Nanobody candidates against a Gfo/Idh/MocA family oxidoreductase

The target is a Gfo/Idh/MocA family oxidoreductase from Bacillota, possibly one domain of it: MKLGIIGAGMIVHDFLTFASEIPNLDLQAICATIAEKEVIEHLADSNNINKTYTDFKEFLLDEDVDTVYVAVPNHLHFQFSKDSLNAGKHVICEKPFTSNLREAKELFELAESKHLFYQMSKK
The binder is a nanobody, numbered sequentially along its chain, and its starting sequence was: EVQLVESGGGLVQPGGSLRLSCAASGGTSSSNVMGWFRQAPGKEREFVAAIFMAIDMTAYADSVKGRFTISADNSKNTAYLQMNSLKPEDTAVYYCAKSRAYNKRDWGQGTLVTVSS

In silico complex, binder last:
Amino acid sequence: MKLGIIGAGMIVHDFLTFASEIPNLDLQAICATIAEKEVIEHLADSNNINKTYTDFKEFLLDEDVDTVYVAVPNHLHFQFSKDSLNAGKHVICEKPFTSNLREAKELFELAESKHLFYQMSKK
Amino acid sequence: EVQLVESGGGLVQPGGSLRLSCAASGGTSSSNVMGWFRQAPGKEREFVAAIFMAIDMTAYADSVKGRFTISADNSKNTAYLQMNSLKPEDTAVYYCAKSRAYNKRDWGQGTLVTVSS
Repeated sequence: MKLGIIGAGMIVHDFLTFASEIPNLDLQAICATIAEKEVIEHLADSNNINKTYTDFKEFLLDEDVDTVYVAVPNHLHFQFSKDSLNAGKHVICEKPFTSNLREAKELFELAESKHLFYQMSKK
Repeated sequence: EVQLVESGGGLVQPGGSLRLSCAASGGTSSSNVMGWFRQAPGKEREFVAAIFMAIDMTAYADSVKGRFTISADNSKNTAYLQMNSLKPEDTAVYYCAKSRAYNKRDWGQGTLVTVSS
């Protein structure tokens, strides 16, 4: 799995404390806002992440990323997940599992139509 | 200060099963990741399993995949390790770990598992 991360919040920090223990996981990129540039540069250095981005469209063009961990605030999950699937990336979405079941169904159907997976926390 | 207390270790025959528990208490806990490591005599501590609760994902060392299952109960701040089809090579002190701020892990004191005929 060649993983790209979108976000720089506490959930990403928690993930990265154990990410090196996951077999066959390559941390290829991290993307966040320009205001978070210094944060993601420190995270990349500390965790051997190959690249940093502050432009999400450039991040999605990175061919070394096959899977995207969407770790942004909840109201942004749908659009970032949809854009990532449309770019041919598998998607792992962080908590919370959205209360908007319509959006979740749309993303599952989009992923299926493109032969990609979309995984998020159940319940 | 966060404290992790492991329990459920003991002596078991090859092919047997044990369930380890790790209860987290104290301090401020925003952890979304808990895991298990083990250290056999004369060896380095090695990863066993982790649960990434924010994304409902689990990861396992190849040596335990298919035999061990990690789970968690967030309402009790507790992680579990169900260990089935135990082998003598699984003999170790098992340590619970949990993510904490600033790229650090909190550790428990360990529970001994002995697999012996």
Every structure and every effect described here was computed by a prediction model, and none has been confirmed by experiment.

The first candidate carried S31N/N32L, two neighboring swaps in CDR1. In the starting design, the binder's S31 made only glancing contact with the target's D14, while N32 packed against I11 and hydrogen-bonded to D14. The result was a large predicted loss, and the starting design stayed the running best. The model could not place the changed residues with confidence, so there are no new contacts to read. Leucine cannot hydrogen-bond through its side chain, which may have cost the link to D14, but the two swaps were not separated.

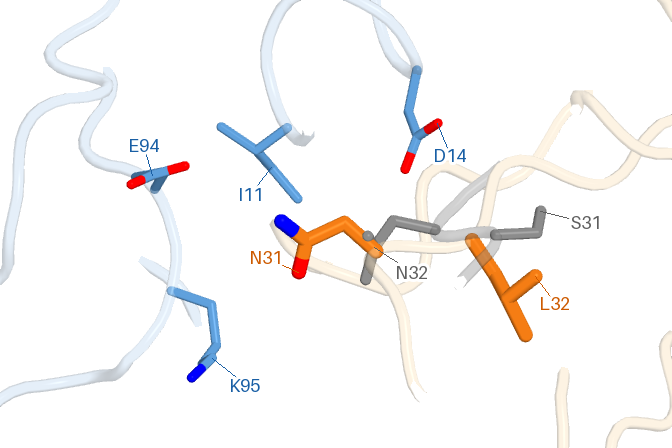
S31N/N32L laid onto the earlier design's pose, with the old side chains gray, the new ones orange and the target's I11, D14, E94 and K95 blue. Here and below, any dashes link polar atoms that lie close in one sampled model; the text counts only contacts that most of the models share.

The second candidate made one swap in CDR2, I55L. The binder's I55 packed against F15, Y69, I92 and E94 of the target, a mostly greasy surface. This too was a large predicted loss, and I55 was kept. No trustworthy pose came back. Leucine is as greasy as isoleucine and the same size but branches differently, so shape may matter here; the contacts do not settle it.

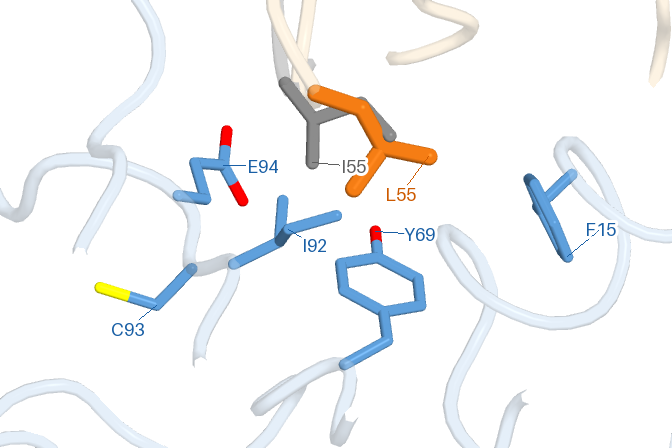
I55L beside the target's F15, Y69, I92, C93 and E94.

Next came D56E/R105K, one swap in CDR2 and one in CDR3. D56 packed against the target's S121. R105 packed against F18 and E21, formed a salt bridge with E21, and used its side chain to hydrogen-bond to the backbone of T17. The prediction hardly moved, and neither swap was carried forward. E56 kept S121 and added K122, including a hydrogen bond to its backbone. K105 kept the T17 hydrogen bond and the packing on F18 but lost its contacts with E21. Both swaps preserved charge, which may be why so little changed.

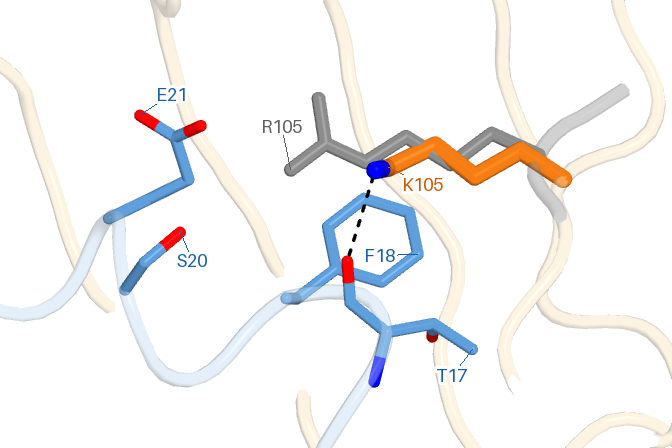
R105K beside the target's T17, F18, S20 and E21.

The fourth candidate was N103G, in CDR3. N103 lay loosely near the target's H13, L16, T17, S46 and N47, with no firm contact. The swap left the prediction about level, and N103 stayed. G103 kept only faint contact with H13 and T17. A side chain that was doing little could probably be removed at little cost.

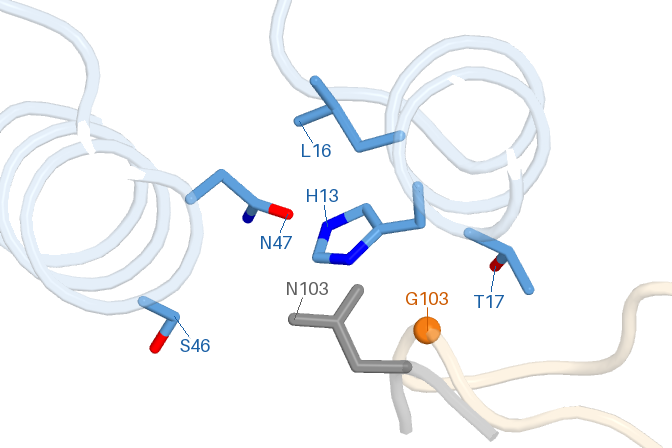
N103G beside the target's H13, L16, T17, S46 and N47.

V33S/K104Q followed, pairing a CDR1 swap with one in CDR3. V33 packed against the target's D14 and F18, while K104 only grazed T17. This was a clear predicted gain, and both swaps entered the running best. S33 hydrogen-bonded to D14 through both its backbone and its side chain and still packed on F18; Q104 grazed T17 much as lysine had. Elsewhere, N103 gained packing on L16 and a hydrogen bond to the backbone of T17. A small polar residue suits an acidic neighbor better than valine does, so S33 is the likelier contributor, though the pair was never split.

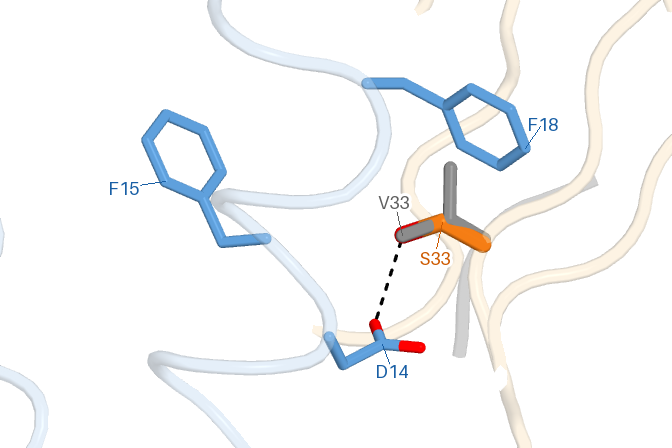
V33S beside the target's D14, F15 and F18.

A54R put a long, charged side chain into CDR2. A54 packed against the target's I11, and its backbone hydrogen-bonded to S121. The candidate came out roughly even with the running best, so alanine remained. R54 still packed on I11 and formed a salt bridge with D14, but the backbone bond to S121 was gone. The new charge pairing may simply have offset that loss.

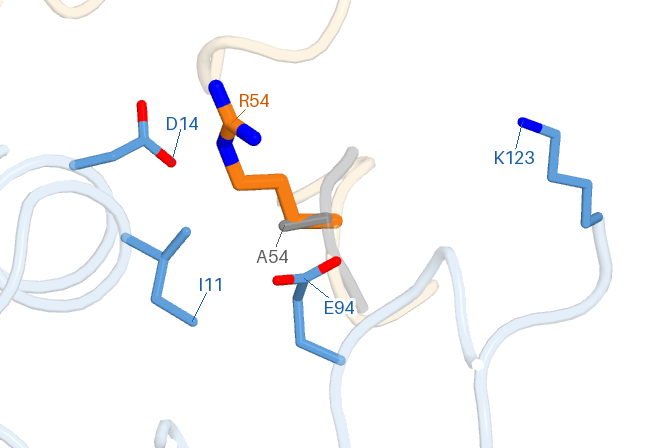
A54R beside the target's I11, D14, E94 and K123.

F52Y/A59L changed two more CDR2 positions. F52 packed against F15, F18 and I22 of the target, and A59 also packed on I22. The model predicted a large loss, and both original residues stayed. It found no dependable pose. Tyrosine brings a polar group to a greasy patch and leucine adds bulk near I22; either could have hurt, and this candidate cannot say which.

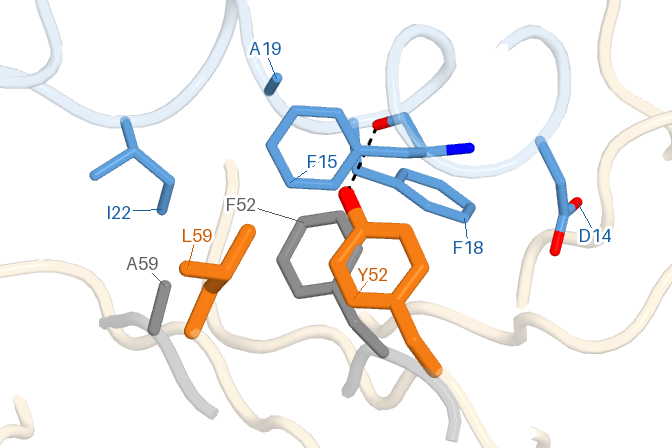
F52Y/A59L beside the target's D14, F15, F18, A19 and I22.

G35S/R105G joined a CDR1 swap to one in CDR3. G35 sat at the edge of contact with the target's F18. R105 packed on T17, F18 and E21, kept its salt bridge with E21 and hydrogen-bonded to the backbone of T17. Again the loss was large by prediction, and the running best stood. With no confident placement, the contacts cannot divide the blame. Glycine does remove all of arginine's charge and reach, a plausible part of the cost.

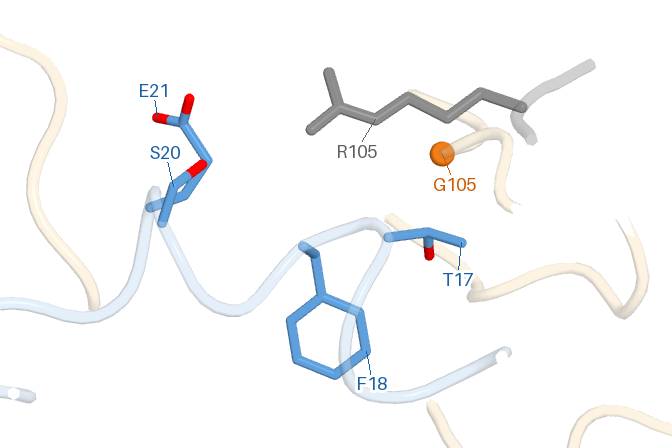
R105G beside the target's T17, F18, S20 and E21.

A50S was a single small swap in CDR2, where A50 lightly touched the target's F18. It brought a large predicted loss, and alanine was retained. The pose was not reliable enough to show what happened. Serine's added polarity may sit poorly near an aromatic ring, but so slight a contact does not explain so large an effect.

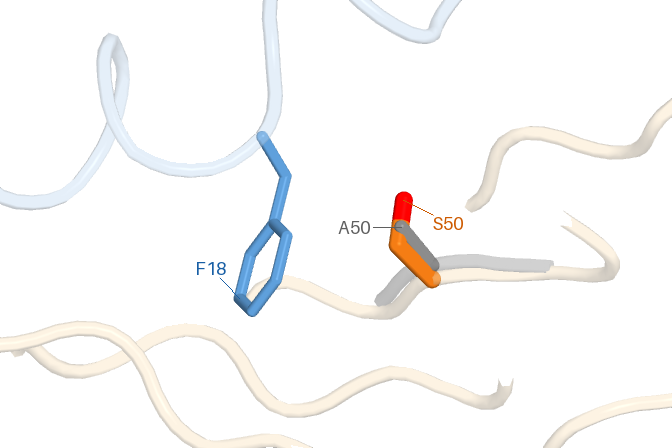
A50S laid onto the earlier design's pose, beside the target's F18.

F52W/R105H returned to two positions already tested. F52 still packed on the target's F15, F18 and I22, and R105 still held E21 and the backbone of T17. The candidate fell behind by a plain predicted margin, and neither swap was kept. W52 held the same three packing partners and added side-chain hydrogen bonds to the backbones of D14 and F15. H105 kept F18 and E21 but lost T17. The whole pose shifted, and S33 gave up both hydrogen bonds to D14. Tryptophan's extra bulk may have forced that shift, though the paired swap leaves this open.

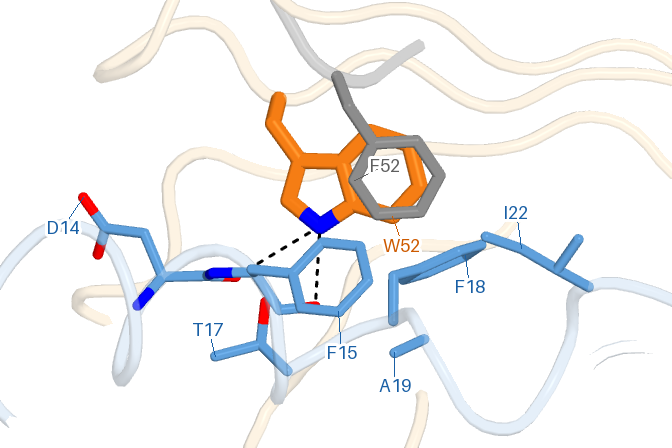
F52W beside the target's D14, F15, T17, F18, A19 and I22.

A101G came next, in CDR3, at a residue with no steady contact with the target. It gave a clear predicted gain and joined S33 and Q104 in the running best. G101 itself only brushed H13, D14 and T17. Around it, Y102 formed a backbone-to-backbone hydrogen bond with H13, N32 packed on D14, and S99 packed on F18, while I55 lost its backbone bond to S121. Glycine is more flexible than alanine, which may have let the loop settle more closely.

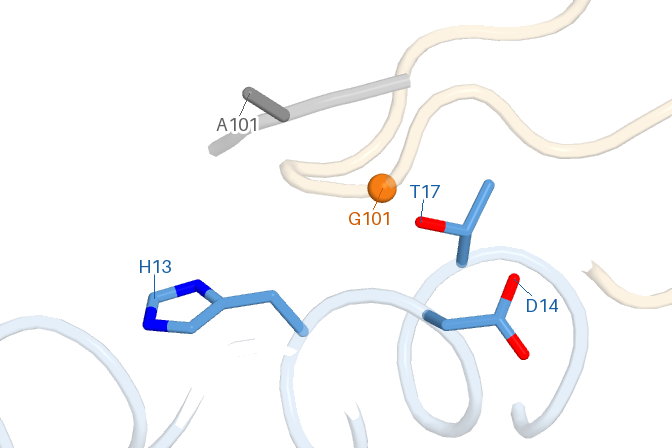
A101G beside the target's H13, D14 and T17.

N32S/S33L altered adjacent CDR1 residues. N32 packed on the target's D14; S33 hydrogen-bonded to D14 through backbone and side chain and packed on F18. The outcome was a large predicted loss, so N32 and S33 remained. No clear pose emerged. Leucine at 33 is bulky and cannot offer D14 a side-chain hydrogen bond, a likely handicap, but N32S changed alongside it.

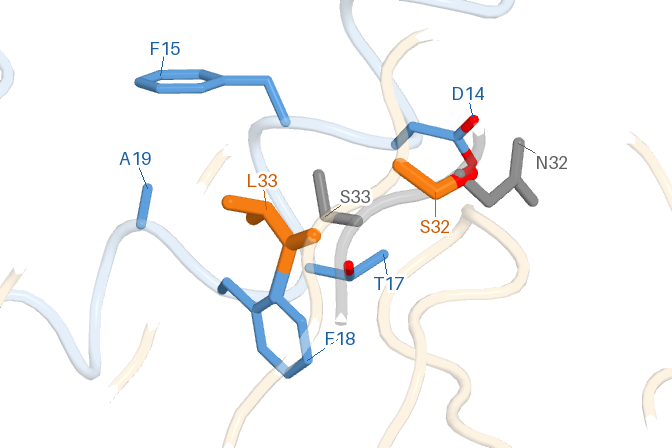
N32S/S33L beside the target's D14, F15, T17, F18 and A19.

N32Y/A54F placed two aromatic rings where N32 had packed on the target's D14 and A54 on I11. The prediction slipped plainly, and neither swap was adopted. Y32 packed on M10 and D14; F54 packed on M10, I11 and D14 and made a backbone-to-backbone hydrogen bond with K95. The contacts actually grew, so they do not explain the loss.

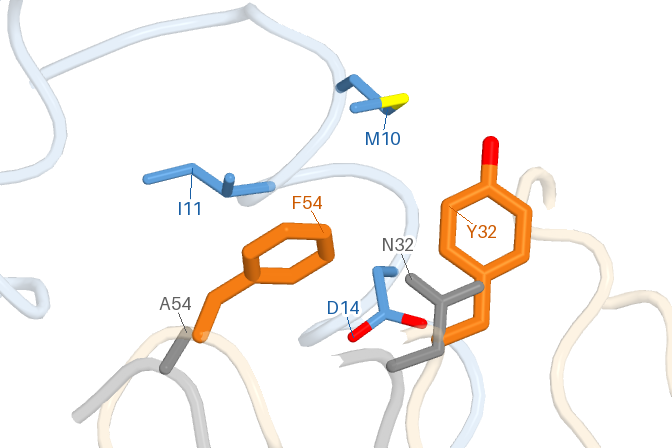
N32Y/A54F beside the target's M10, I11 and D14.

G35N tested the CDR1 glycine on its own, where it barely met the target's F18. It was a large predicted loss, and G35 stayed. The model gave no confident placement. Since serine had also appeared in a losing candidate here, there may be little room for any side chain.

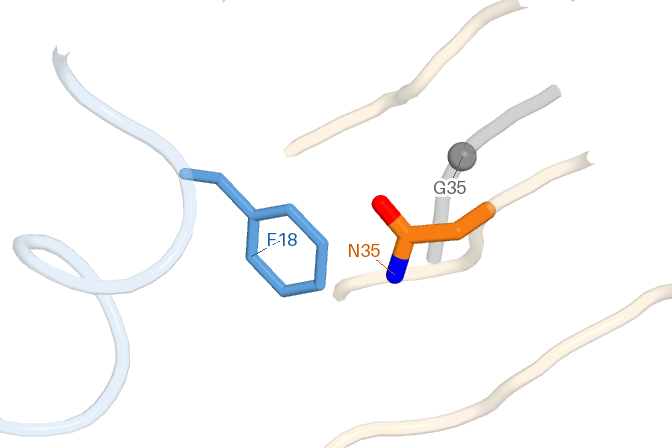
G35N beside the target's F18.

F52Y was then tried alone, against the same F52 packing on the target's F15, F18 and I22. The predicted loss was large, and phenylalanine was kept. This time a pose was available: Y52 hydrogen-bonded to the backbones of F15 and A19 but no longer packed on F18, and Y102 lost its backbone bond to T17. The polar hydroxyl probably fits this greasy patch poorly. The swap was costly without A59L, whose own effect remains unknown.

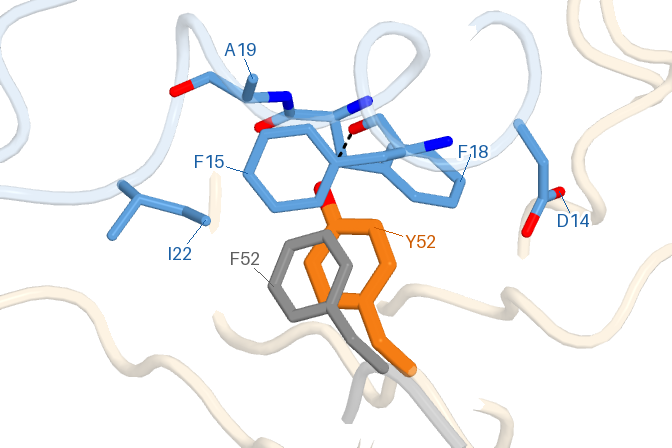
F52Y beside the target's D14, F15, F18, A19 and I22.

N32Q/A97V combined a CDR1 swap with one in CDR3. N32 packed on the target's D14, and A97 packed on F18. The candidate ranked plainly lower by prediction, and the running best held. Q32 packed on I11 and hydrogen-bonded to D14 through its backbone, while V97 stayed on F18. S31 and S99 gained hydrogen bonds, but Y102 lost its bond with H13 and R105 its packing on E21. Glutamine's extra length may have disturbed the fit, though A97V could share the cost.

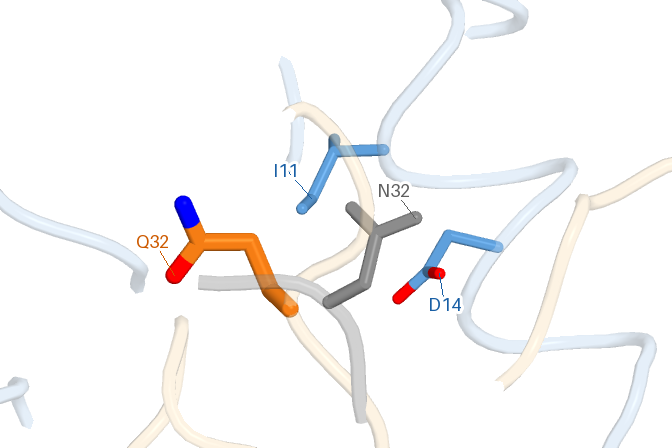
N32Q beside the target's I11 and D14.

The last candidate was S99D/Y102N, both in CDR3. S99 hydrogen-bonded to the target's D14 and packed on T17 and F18. Y102 packed on H13 and used its backbone to bond with H13 and T17. This was a large predicted loss, and neither swap was carried forward. No confident pose was returned. Aspartate at 99 would bring a negative charge close to D14's, and asparagine gives up tyrosine's ring against H13; either may have contributed.

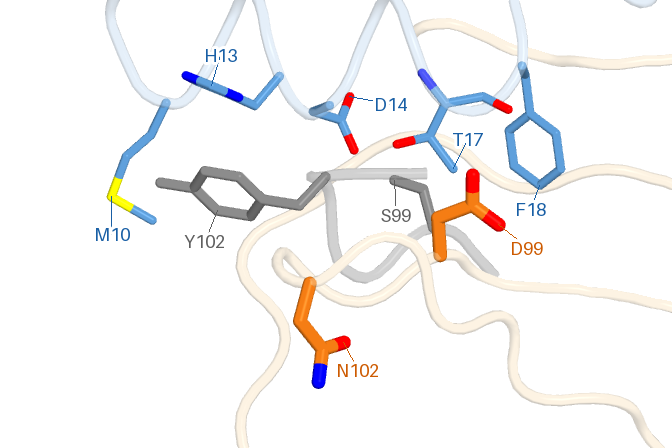
S99D/Y102N laid onto the earlier design's pose, beside the target's M10, H13, D14, T17 and F18.

The best candidate overall was therefore the start plus V33S, K104Q and A101G, a large predicted gain over the starting design, with moderate confidence in its modelled interface: EVQLVESGGGLVQPGGSLRLSCAASGGTSSSNSMGWFRQAPGKEREFVAAIFMAIDMTAYADSVKGRFTISADNSKNTAYLQMNSLKPEDTAVYYCAKSRGYNQRDWGQGTLVTVSS

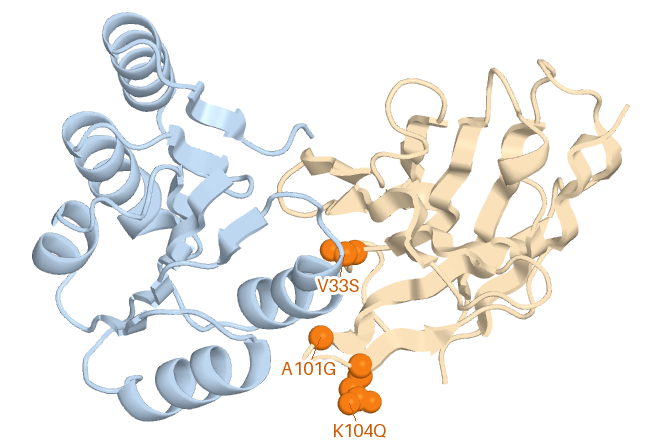
The whole final complex, with the target pale blue, the binder pale orange, and the side chains that differ from the start shown as orange spheres.

For this target, the predictions favor a greasy CDR2 set against F15, F18, I22, Y69 and I92. Position 52 wants phenylalanine: tyrosine alone was costly, and tryptophan appeared in a losing pair. Position 55 wants isoleucine, since even leucine fell far behind. Around D14, the predictions favor small polar residues: serine at 33, where leucine was in a losing pair, and serine at 99, where aspartate was. Asparagine at 32 outlasted leucine, serine, tyrosine and glutamine, but always with a second swap present. Position 105 seems to want a positive charge near T17 and E21; lysine came out about even alongside D56E, while glycine and histidine sat in losing pairs. Glycine at 35 and alanine at 50 are best left alone, although their light contacts do not show why. Glycine at 101 is favored, perhaps for flexibility. Positions 54 and 103 look more forgiving: arginine at 54 and glycine at 103 changed little, though phenylalanine at 54 was part of a losing pair. Above all, avoid polar groups in the greasy patch and negative charge near D14, and do not count on added contacts alone to improve a design.